# Mutations in an antibody Fv against a DUF718 domain-containing protein

The target, a DUF718 domain-containing protein from Pseudomonadota: MEFCNAVRAKVKEGCEEEYLEINKGFENLPGQKMSRLFKTGDRTYCYIGIWESEEAIAAQRDAMIANLDKMRHVLEELSPELGVTDPVSGTVVLDYDG

The starting Fv: VH: QVQLQESGPGLVKPSETLSLTCTVSGFFNFWYRYHWVRQAPGKGLEWLGVIKLLESNYYNTPFTSRLTISVDTSKNQFSLKLSSVTAADTAVYYCARENPDDAFHWGQGTLVTVSS VL: EIVLTQSPDFQSVTPKEKVTITCRASQSVGSKLHWYQQKPDQSPKLLIKHASTSASGIPSRFSGSGSGTDFTLTINSLEAEDAATYYCQQYESTPYTFGQGTKLEIK

Backbone model:
């Protein structure tokens, strides 16, 4: 079963160019089939990824944390219950292409 | 808005098994890690172990022969079993969810007393 | 295992004084250190995450600093409600460990 994750973040004022430059340096991780980063509003962005399986993304957790650590300094704190990212994930239950 | 709630017997007899369950309201997936921590009366915090979903658990060294932490993802629950308890295991037991982007979100804690 | 040693173990302080609590790690933890406040009969409450980032909703009088092996929690103008026990915690490696705690009392 394919697995999907999405990560919302807000970039600190004046830091969008640096944020995008850092993210340009990231490559798809083992087991990741596709990813996109898109702008959702004023200094807000969302990353999406499609993975071969839940096991595939779980095996890359440390690498994902290492990538987050490289950009934490350009991100705003989101809420009392979140840090600088708002991640969601789940099994793909409908695949309109396949 | 994650909330964690410990449940289980507050009294356990010596030599028996202490068993607790933590129910998590909120995301329950590979990104987070799930911990047990305890605190004996008047003492400091003692880390017991972690569940890493889809990976191996890790138990603090003094507990490796007595401690099992398990998960039921269908119920958003993780559990602790500590075998062969003594009075030294009397403590408030906390469950916690680790957000790698933040820190622990703690349950309210439950006192477990080991006594005849 | 990474041992965290806090100093002092106990301090009796007057309101409005500056209080400094230190945490020394037996090996480097980078910035992977949290500070918690715990009042009697309550769960620990996050104050400072990642060595120096204030948790949401925490009064500005609390600040954290340091990296590597030496870390400091500072309370710049102590209030009566700050009477509590304070713990550092490292999350660089398992087993995660806590300092032994620093108890602050109000004179």
């Amino acid at each position: 079963m394919e697995f999907c994750n999405a990560v919302r973040a807000k970039v600190k004022e004046g830091c969008e160019e640096e944020y995008l430059e850092i993210n340009k340096g990231f490559e798809n991780l083992p087991g990741q089939k596709m990813s996109r980063l898109f702008k959702t509003g004023d200094r807000t962005y969302c990353y999406i990824g499609i993975w071969e399986s839940e096991e595939a993304i779980a095996a890359q957790r440390d690498a994902m944390i290492a990538n987050l650590d490289k950009m934490r300094h350009v991100l705003e704190e989101l809420s009392p219950e979140l840090g600088v990212t708002d991640p969601v994930s789940g099994t793909v239950v409908l695949d309109y292409d396949g | 808005q994650v909330q964690l709630q410990e449940s289980g017997p507050g009294l356990v007899k010596p030599s028996e098994t202490l068993s607790l369950t933590c129910t998590v309201s909120g995301f329950f997936n590979f990104w987070y890690r799930y911990h047990w921590v305890r605190q004996a009366p008047g003492k400091g915090l003692e880390w017991l172990g972690v569940i890493k979903l889809l990976e191996s658990n890790y138990y603090n060294t003094p507990f490796t022969s007595r401690l099992t932490i398990s998960v039921d993802t269908s119920k958003n629950q993780f559990s602790l079993k500590l075998s062969s308890v003594t009075a030294a295991d009397t403590a408030v037991y906390y469950c916690a969810r680790e957000n790698p982007d933040d820190a622990f979100h703690w349950g309210q804690g439950t006192l477990v007393t080991v006594s005849s | 295992e990474i041992v965290l040693t806090q100093s002092p173990d106990f301090q009796s302080v007057t309101p409005k004084e500056k209080v400094t609590i230190t945490c020394r790690a037996s090996q480097s933890v980078g910035s992977k250190l949290h500070w918690y406040q715990q009042k009697p009969d309550q769960s620990p409450k996050l104050l400072i995450k990642h060595a120096s980032t204030s948790a949401s909703g925490i009064p500005s009088r609390f600040s954290g600093s340091g990296s590597g092996t030496d870390f400091t929690l500072t309370i710049n103008s102590l209030e009566a409600e700050d009477a509590a026990t304070y713990y550092c915690q490292q999350y660089e490696s398992t087993p995660y460990t806590f300092g032994q705690g620093t108890k602050l009392e109000i004179k």

The site combines a helical stretch of the target, from Glu54 to Arg72, with a loop from Glu77 to Thr85 and strand residues including Pro87. Initially, heavy-chain Phe30, Trp31 and Arg33 gather around target Arg61, while the light chain reaches target Arg72, Glu77 and Pro80. Numbering is sequential along each chain.

Each variant is built from and compared with the best design so far, the incumbent. All structures and outcomes are model predictions, untested by experiment.

## Heavy-chain Pro100 to phenylalanine

With phenylalanine in place of heavy-chain Pro100, predicted binding is much weaker. The proline, in CDR-H3, rests against target Ile65. The variant cannot be placed reliably on the target, so no contacts explain the loss.

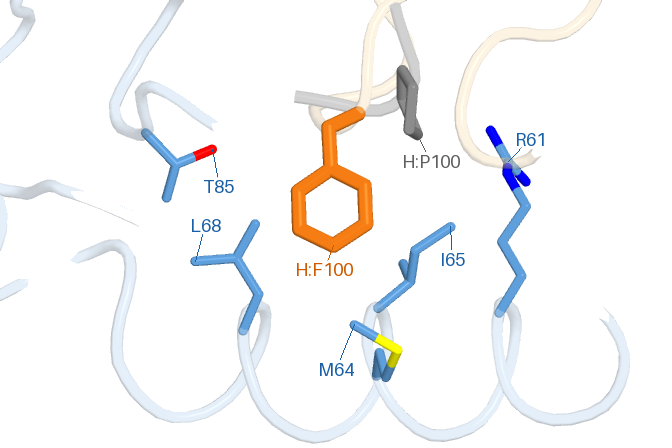
Heavy-chain Pro100 (gray) and its phenylalanine replacement (orange) are shown with target Arg61, Met64, Ile65 and Leu68 (blue). Only one of the repeated predictions is pictured each time, with dashes for its possible hydrogen bonds; the text follows the consensus of the predictions, so the two can differ.

## Heavy-chain Arg33 to threonine and Pro100 to leucine

Threonine in place of heavy-chain Arg33 and leucine in place of Pro100 make predicted binding stronger, and this variant becomes the incumbent. Threonine removes a positive charge beside target Arg61. Leucine keeps the contact with target Ile65, adds Leu68 and Pro87, and hydrogen-bonds through its backbone to Arg72. Reduced repulsion and broader packing may both contribute.

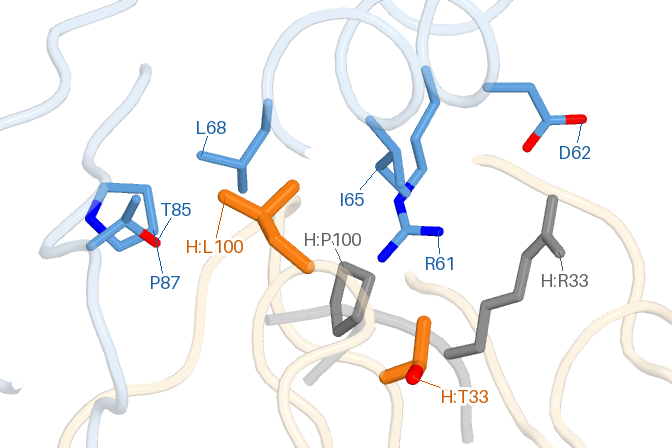
Heavy-chain Thr33 and Leu100 replace arginine and proline near target Arg61, Ile65, Leu68 and Pro87.

## Heavy-chain Thr33 to arginine and Tyr34 to tryptophan

With arginine in place of heavy-chain Thr33 and tryptophan in place of Tyr34, computed binding goes down sharply. No dependable complex emerges. Arginine could renew the repulsion with target Arg61, while enlarging Tyr34, which has no consistent target contact, could disturb the antibody's own packing.

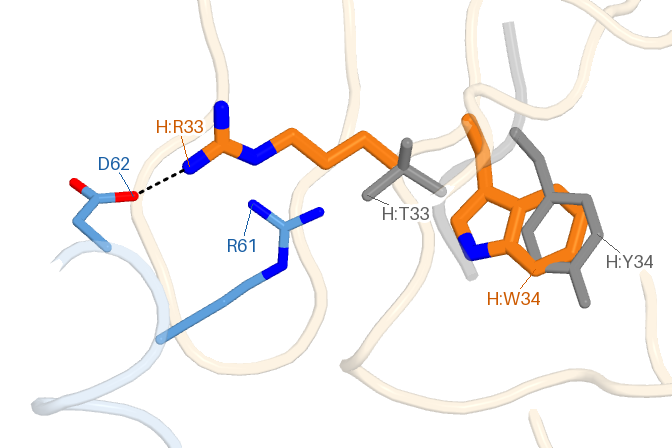
Heavy-chain Arg33 and Trp34 replace threonine and tyrosine, with target Arg61 and Asp62 shown.

## Heavy-chain Glu55 to leucine

Leucine in place of heavy-chain Glu55 leaves predicted binding about the same, and the incumbent stays. Both side chains only graze target Ala58 and Arg61, which probably explains why the charge matters little.

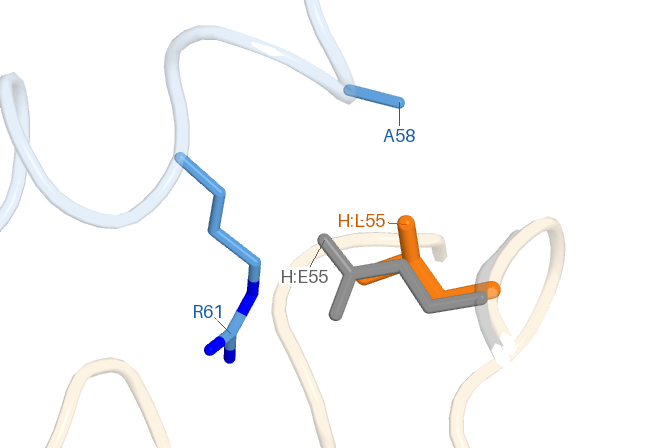
Leucine replaces heavy-chain Glu55 near target Ala58 and Arg61.

## Heavy-chain Leu54 to valine and light-chain Ser56 to threonine

With valine in place of heavy-chain Leu54 and threonine in place of light-chain Ser56, computed binding holds level, and neither is kept. The shorter valine still touches target Glu54 but loses Ala58, while threonine adds hydrogen bonds to target Glu77. The effects may cancel, or both may be small.

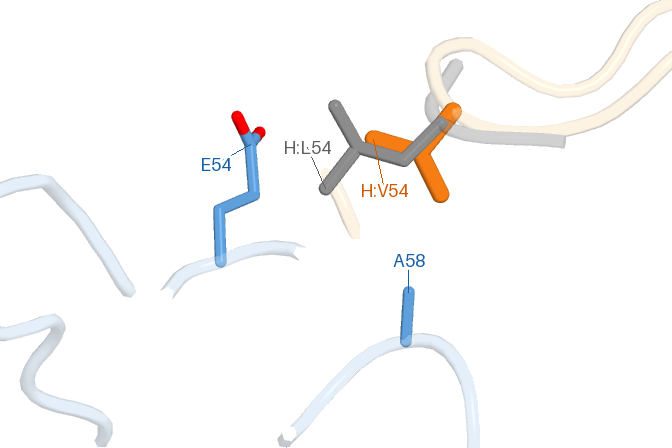
Valine replaces heavy-chain Leu54 beside target Glu54 and Ala58.

## Heavy-chain Asn29 to leucine

Leucine in place of heavy-chain Asn29 makes predicted binding much weaker. Asparagine hydrogen-bonds to the backbone of target Pro87, whereas the nonpolar leucine only lies against that residue. Heavy-chain Trp31 and Leu100 also lose contact with target Ile57 and Pro87, respectively, suggesting that the disturbance spreads.

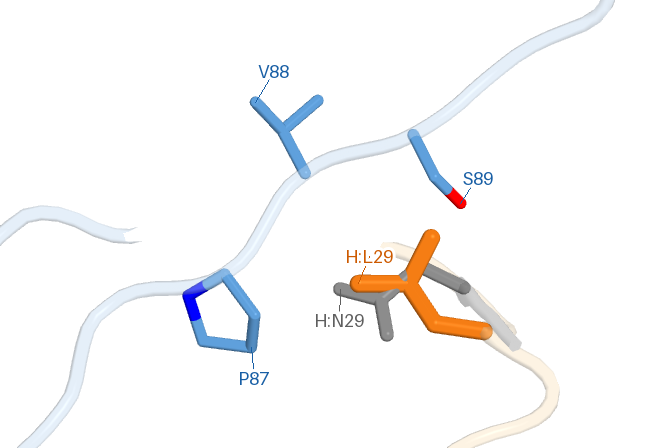
Leucine replaces heavy-chain Asn29 near target Pro87, Val88 and Ser89.

## Heavy-chain Asn99 to serine

With serine in place of heavy-chain Asn99, computed binding goes down steeply. Asparagine hydrogen-bonds to the target backbone at Leu82 and Thr85 and touches Pro87. Serine may be too short to do the same, though the variant yields no trustworthy structure to confirm this.

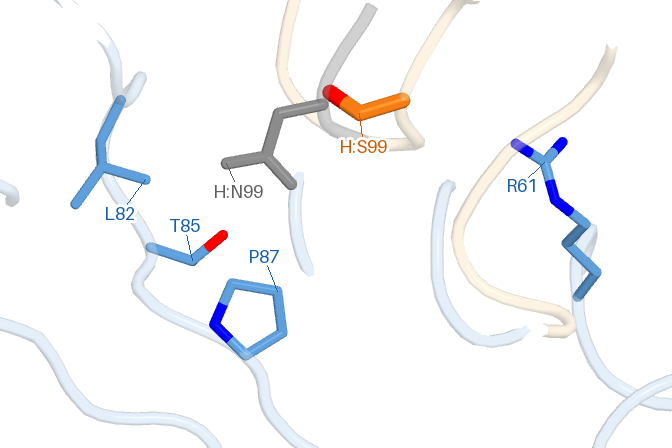
Serine replaces heavy-chain Asn99 near target Leu82, Thr85 and Pro87.

## Heavy-chain Phe30 to tyrosine

Tyrosine in place of heavy-chain Phe30 leaves predicted binding essentially unchanged, so phenylalanine remains. Phenylalanine lies against target Ile57, Ala58 and Arg61. Tyrosine keeps only Ala58 but hydrogen-bonds to its backbone, apparently an even trade.

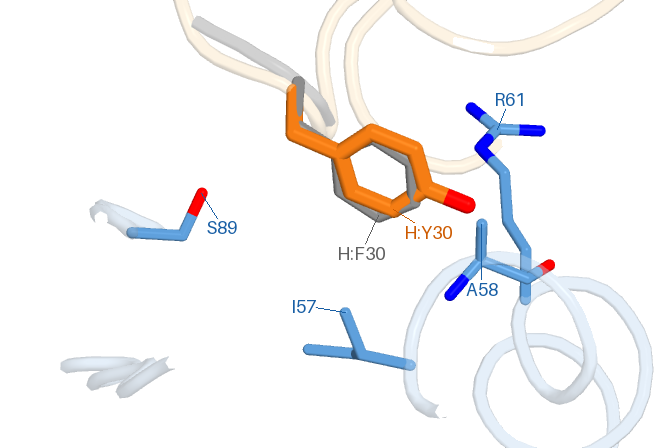
Tyrosine replaces heavy-chain Phe30 beside target Ile57, Ala58 and Arg61.

## Heavy-chain Asp102 to glutamine and Ala103 to tyrosine

With glutamine in place of heavy-chain Asp102 and tyrosine in place of Ala103, computed binding goes up, and both are carried forward. Position 102 gives up a salt bridge to target Arg72 and contacts with Gly83 and Val84 to settle against Ile65. Tyrosine hydrogen-bonds to the backbone of target Pro80, where alanine had no lasting contact.

Contacts shift elsewhere too, including loss of the heavy-chain Asn29 hydrogen bond. The gain may reflect a reseated interface and cannot be assigned to either mutation alone.

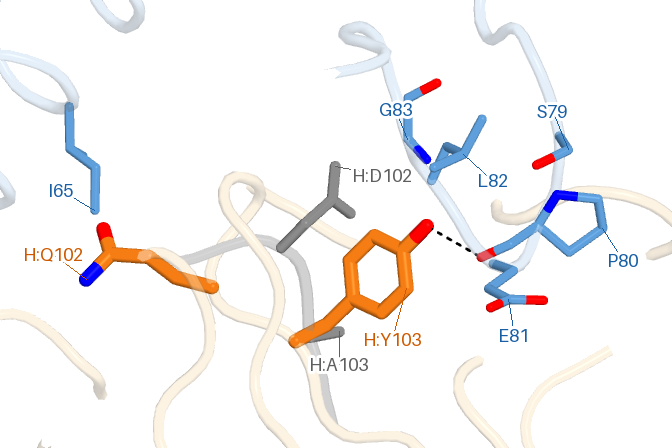
Heavy-chain Gln102 and Tyr103 replace aspartate and alanine near target Ile65 and Pro80, with the old binder overlaid on the new pose.

## Heavy-chain Thr33 to aspartate

Aspartate in place of heavy-chain Thr33 gives weaker predicted binding. Simple packing against target Arg61 becomes a salt bridge, but heavy-chain Trp31 loses target Ser89 and heavy-chain Gln102 loses target Ile65. The new charge pair may not repay these losses and the cost of stripping water from aspartate.

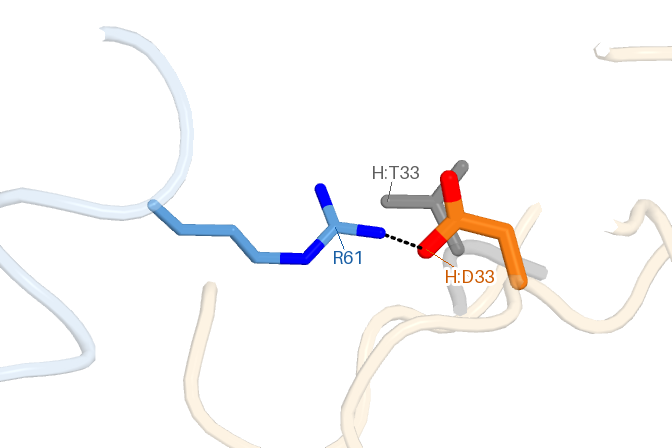
Aspartate replaces heavy-chain Thr33 beside target Arg61.

## Heavy-chain Trp31 to leucine and Arg97 to asparagine

With leucine in place of heavy-chain Trp31 and asparagine in place of Arg97, computed binding goes down. Leucine keeps the backbone hydrogen bond to target Arg61 and touches Ile57, but lacks tryptophan's coverage of Pro87, Val88 and Ser89. Asparagine forfeits the salt bridge to target Glu81. Either loss could be responsible.

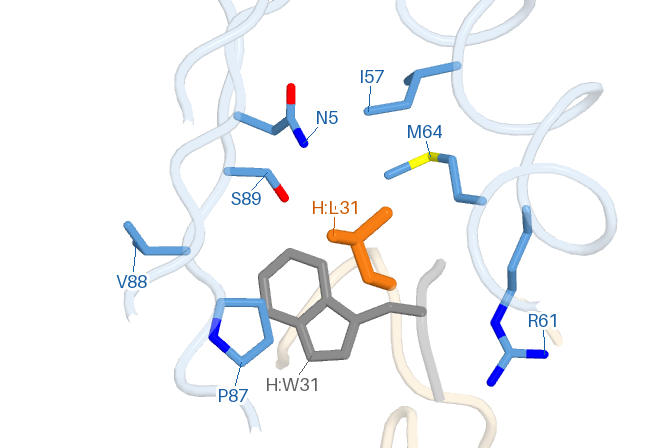
Leucine replaces heavy-chain Trp31 among target Ile57, Arg61, Pro87 and Ser89.

## Heavy-chain Asp101 to serine

Serine in place of heavy-chain Asp101 makes predicted binding far weaker. Aspartate forms a salt bridge with target Arg72 and touches Gly83, while serine offers only a hydrogen bond to Arg72. The negative charge appears important, and a new salt bridge between heavy-chain Lys52 and target Asp62 does not compensate.

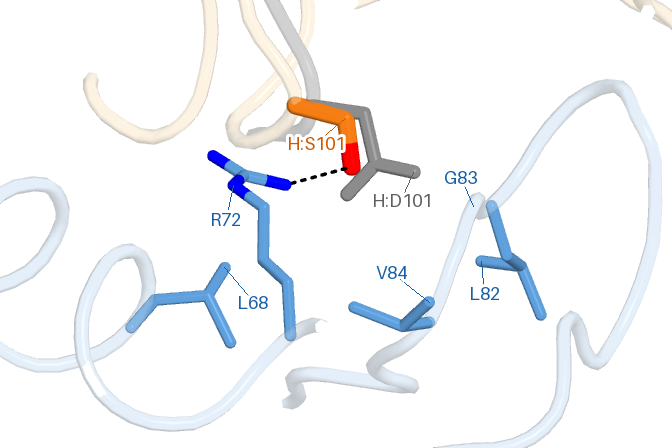
Serine replaces heavy-chain Asp101 near target Arg72 and Gly83.

## Heavy-chain Thr33 to arginine and Leu100 to proline

With arginine in place of heavy-chain Thr33 and proline in place of Leu100, both starting residues, predicted binding is weaker. Arginine pairs with target Asp62 but again brings a positive charge close to Arg61. Proline retains target Pro87 while losing Ile65 and the hydrogen bond to Arg72. This supports the earlier double mutation without separating its parts.

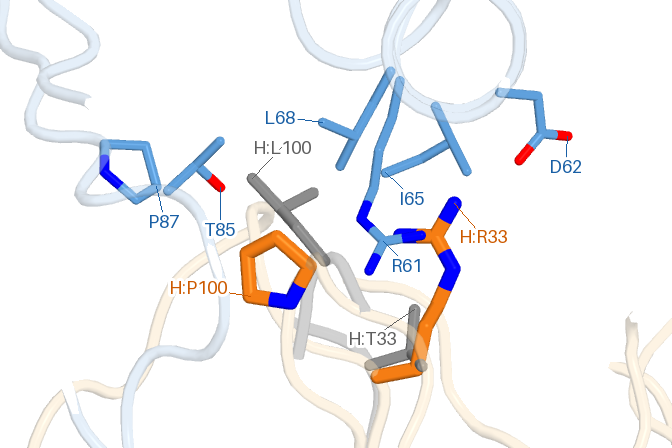
Heavy-chain Arg33 and Pro100 replace threonine and leucine near target Arg61, Asp62, Ile65 and Pro87.

## Heavy-chain Asp101 to methionine

Methionine in place of heavy-chain Asp101 sends computed binding far down. The variant's placement is uncertain, but methionine cannot reproduce the salt bridge to target Arg72. Together with the serine result, this suggests a need for charge that neither polarity nor bulk satisfies.

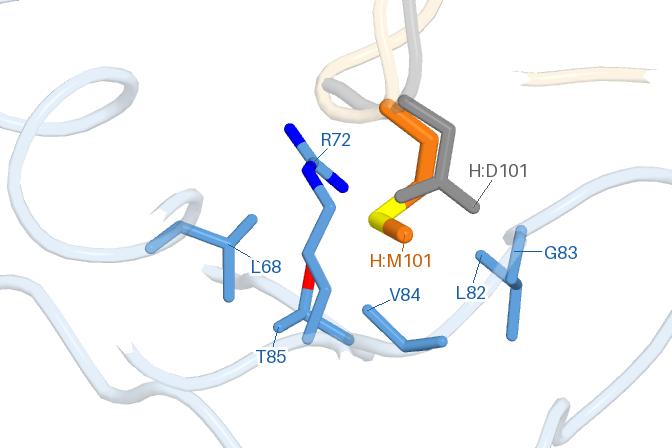
Methionine replaces heavy-chain Asp101 near target Arg72 and Gly83, with the variant overlaid on the earlier pose.

## Heavy-chain Leu100 to phenylalanine

With phenylalanine in place of heavy-chain Leu100, predicted binding is stronger, giving a new incumbent. Leucine contacts target Ile65, Pro87 and Arg72, whereas the ring lies along Arg61, Met64, Ile65 and Leu68, a largely nonpolar helical surface that plausibly suits its broad face. Light-chain His50 also gains a hydrogen bond to target Arg72.

The same residue greatly weakens predicted binding in the starting design. Its benefit therefore seems to depend on one or more of the mutations at heavy-chain positions 33, 102 and 103.

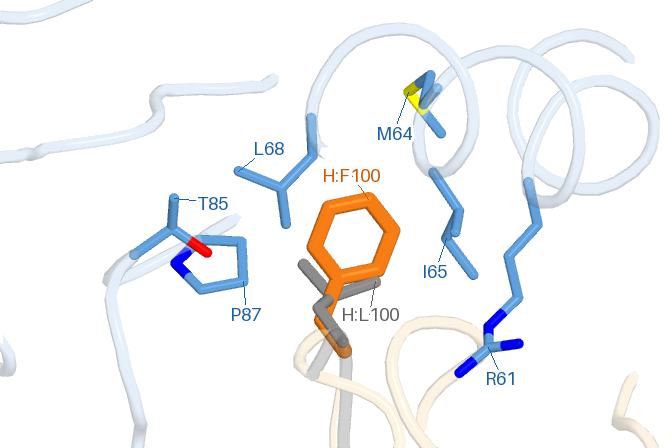
Phenylalanine replaces heavy-chain Leu100 beside target Arg61, Met64, Ile65 and Leu68.

## Heavy-chain Phe100 to threonine and Tyr103 to tryptophan

With threonine in place of heavy-chain Phe100 and tryptophan in place of Tyr103, computed binding goes down sharply. Threonine keeps only target Ile65 of the ring's partners, though its backbone bonds to Arg72. Tryptophan, lacking tyrosine's hydroxyl, loses the hydrogen bonds to target Pro80 and Gly83 and merely brushes Pro80. Heavy-chain Trp31 also loses packing, so the cause may be shared.

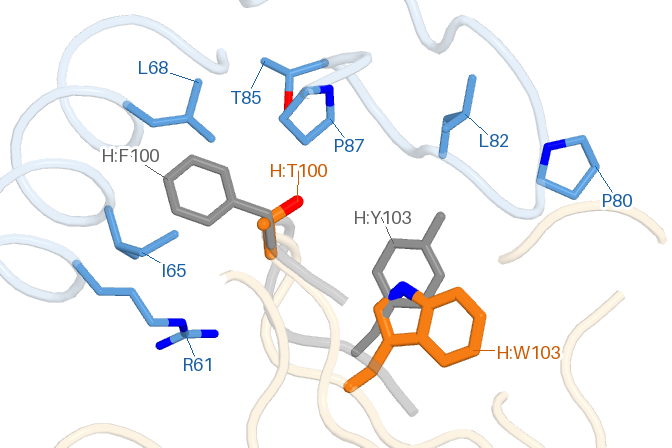
Heavy-chain Thr100 and Trp103 replace phenylalanine and tyrosine near target Ile65, Leu68 and Pro80.

## Light-chain His50 to glutamate

Glutamate in place of light-chain His50 yields weaker predicted binding. Histidine rests against target Arg72 and hydrogen-bonds to it, whereas glutamate scarcely reaches it despite the complementary charge. Fit may matter more here because heavy-chain Asp101 already pairs with that arginine.

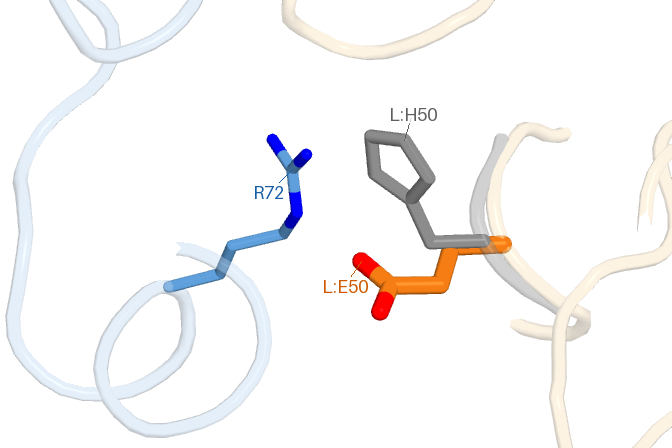
Glutamate replaces light-chain His50 near target Arg72.

## Heavy-chain Trp31 to valine and Tyr103 to isoleucine

With valine in place of heavy-chain Trp31 and isoleucine in place of Tyr103, predicted binding is much weaker. Valine preserves the backbone bond to target Arg61 but loses tryptophan's contacts with Asn5, Ile57, Met64, Pro87 and Ser89. Isoleucine no longer engages target Pro80 or Gly83. Both branched side chains probably lack the reach of the aromatics.

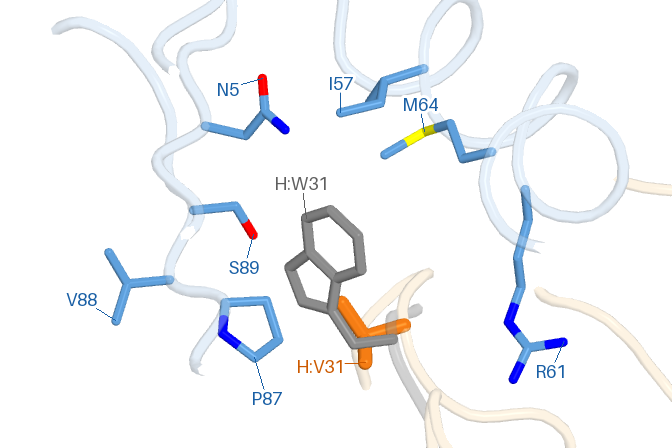
Valine replaces heavy-chain Trp31 among target Asn5, Ile57, Met64, Pro87 and Ser89.

## The final design and what the target favors

The best design carries heavy-chain Thr33, Phe100, Gln102 and Tyr103, and its predicted binding is far stronger than at the start, with a confidently modelled interface.

Its sequence: VH: QVQLQESGPGLVKPSETLSLTCTVSGFFNFWYTYHWVRQAPGKGLEWLGVIKLLESNYYNTPFTSRLTISVDTSKNQFSLKLSSVTAADTAVYYCARENFDQYFHWGQGTLVTVSS VL: EIVLTQSPDFQSVTPKEKVTITCRASQSVGSKLHWYQQKPDQSPKLLIKHASTSASGIPSRFSGSGSGTDFTLTINSLEAEDAATYYCQQYESTPYTFGQGTKLEIK

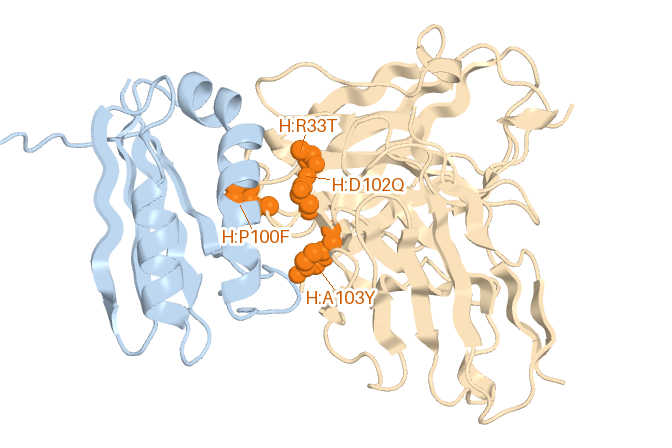
The final complex shows the target in pale blue, the binder in pale orange and the mutated side chains as orange spheres.

The predictions favor large aromatics at heavy-chain positions 31 and 100: tryptophan spanning the target's helix and strands, and phenylalanine against target Met64, Ile65 and Leu68, alongside the other retained mutations. They also favor heavy-chain Asp101 and light-chain His50 at target Arg72. The target loop is best served by hydrogen bonds to its backbone from heavy-chain Asn99 and Tyr103 and a salt bridge from heavy-chain Arg97 to target Glu81. Support for heavy-chain Trp31, Arg97 and Tyr103 comes only from paired mutations.

Beside target Arg61, a small neutral residue at heavy-chain position 33 appears preferable to either charge. The predictions argue against leucine at heavy-chain position 29, shortening Asn99, neutralizing Asp101, or adding an acid merely because a target arginine is near. Heavy-chain positions 30, 54 and 55 and light-chain position 56 tolerate the substitutions tried.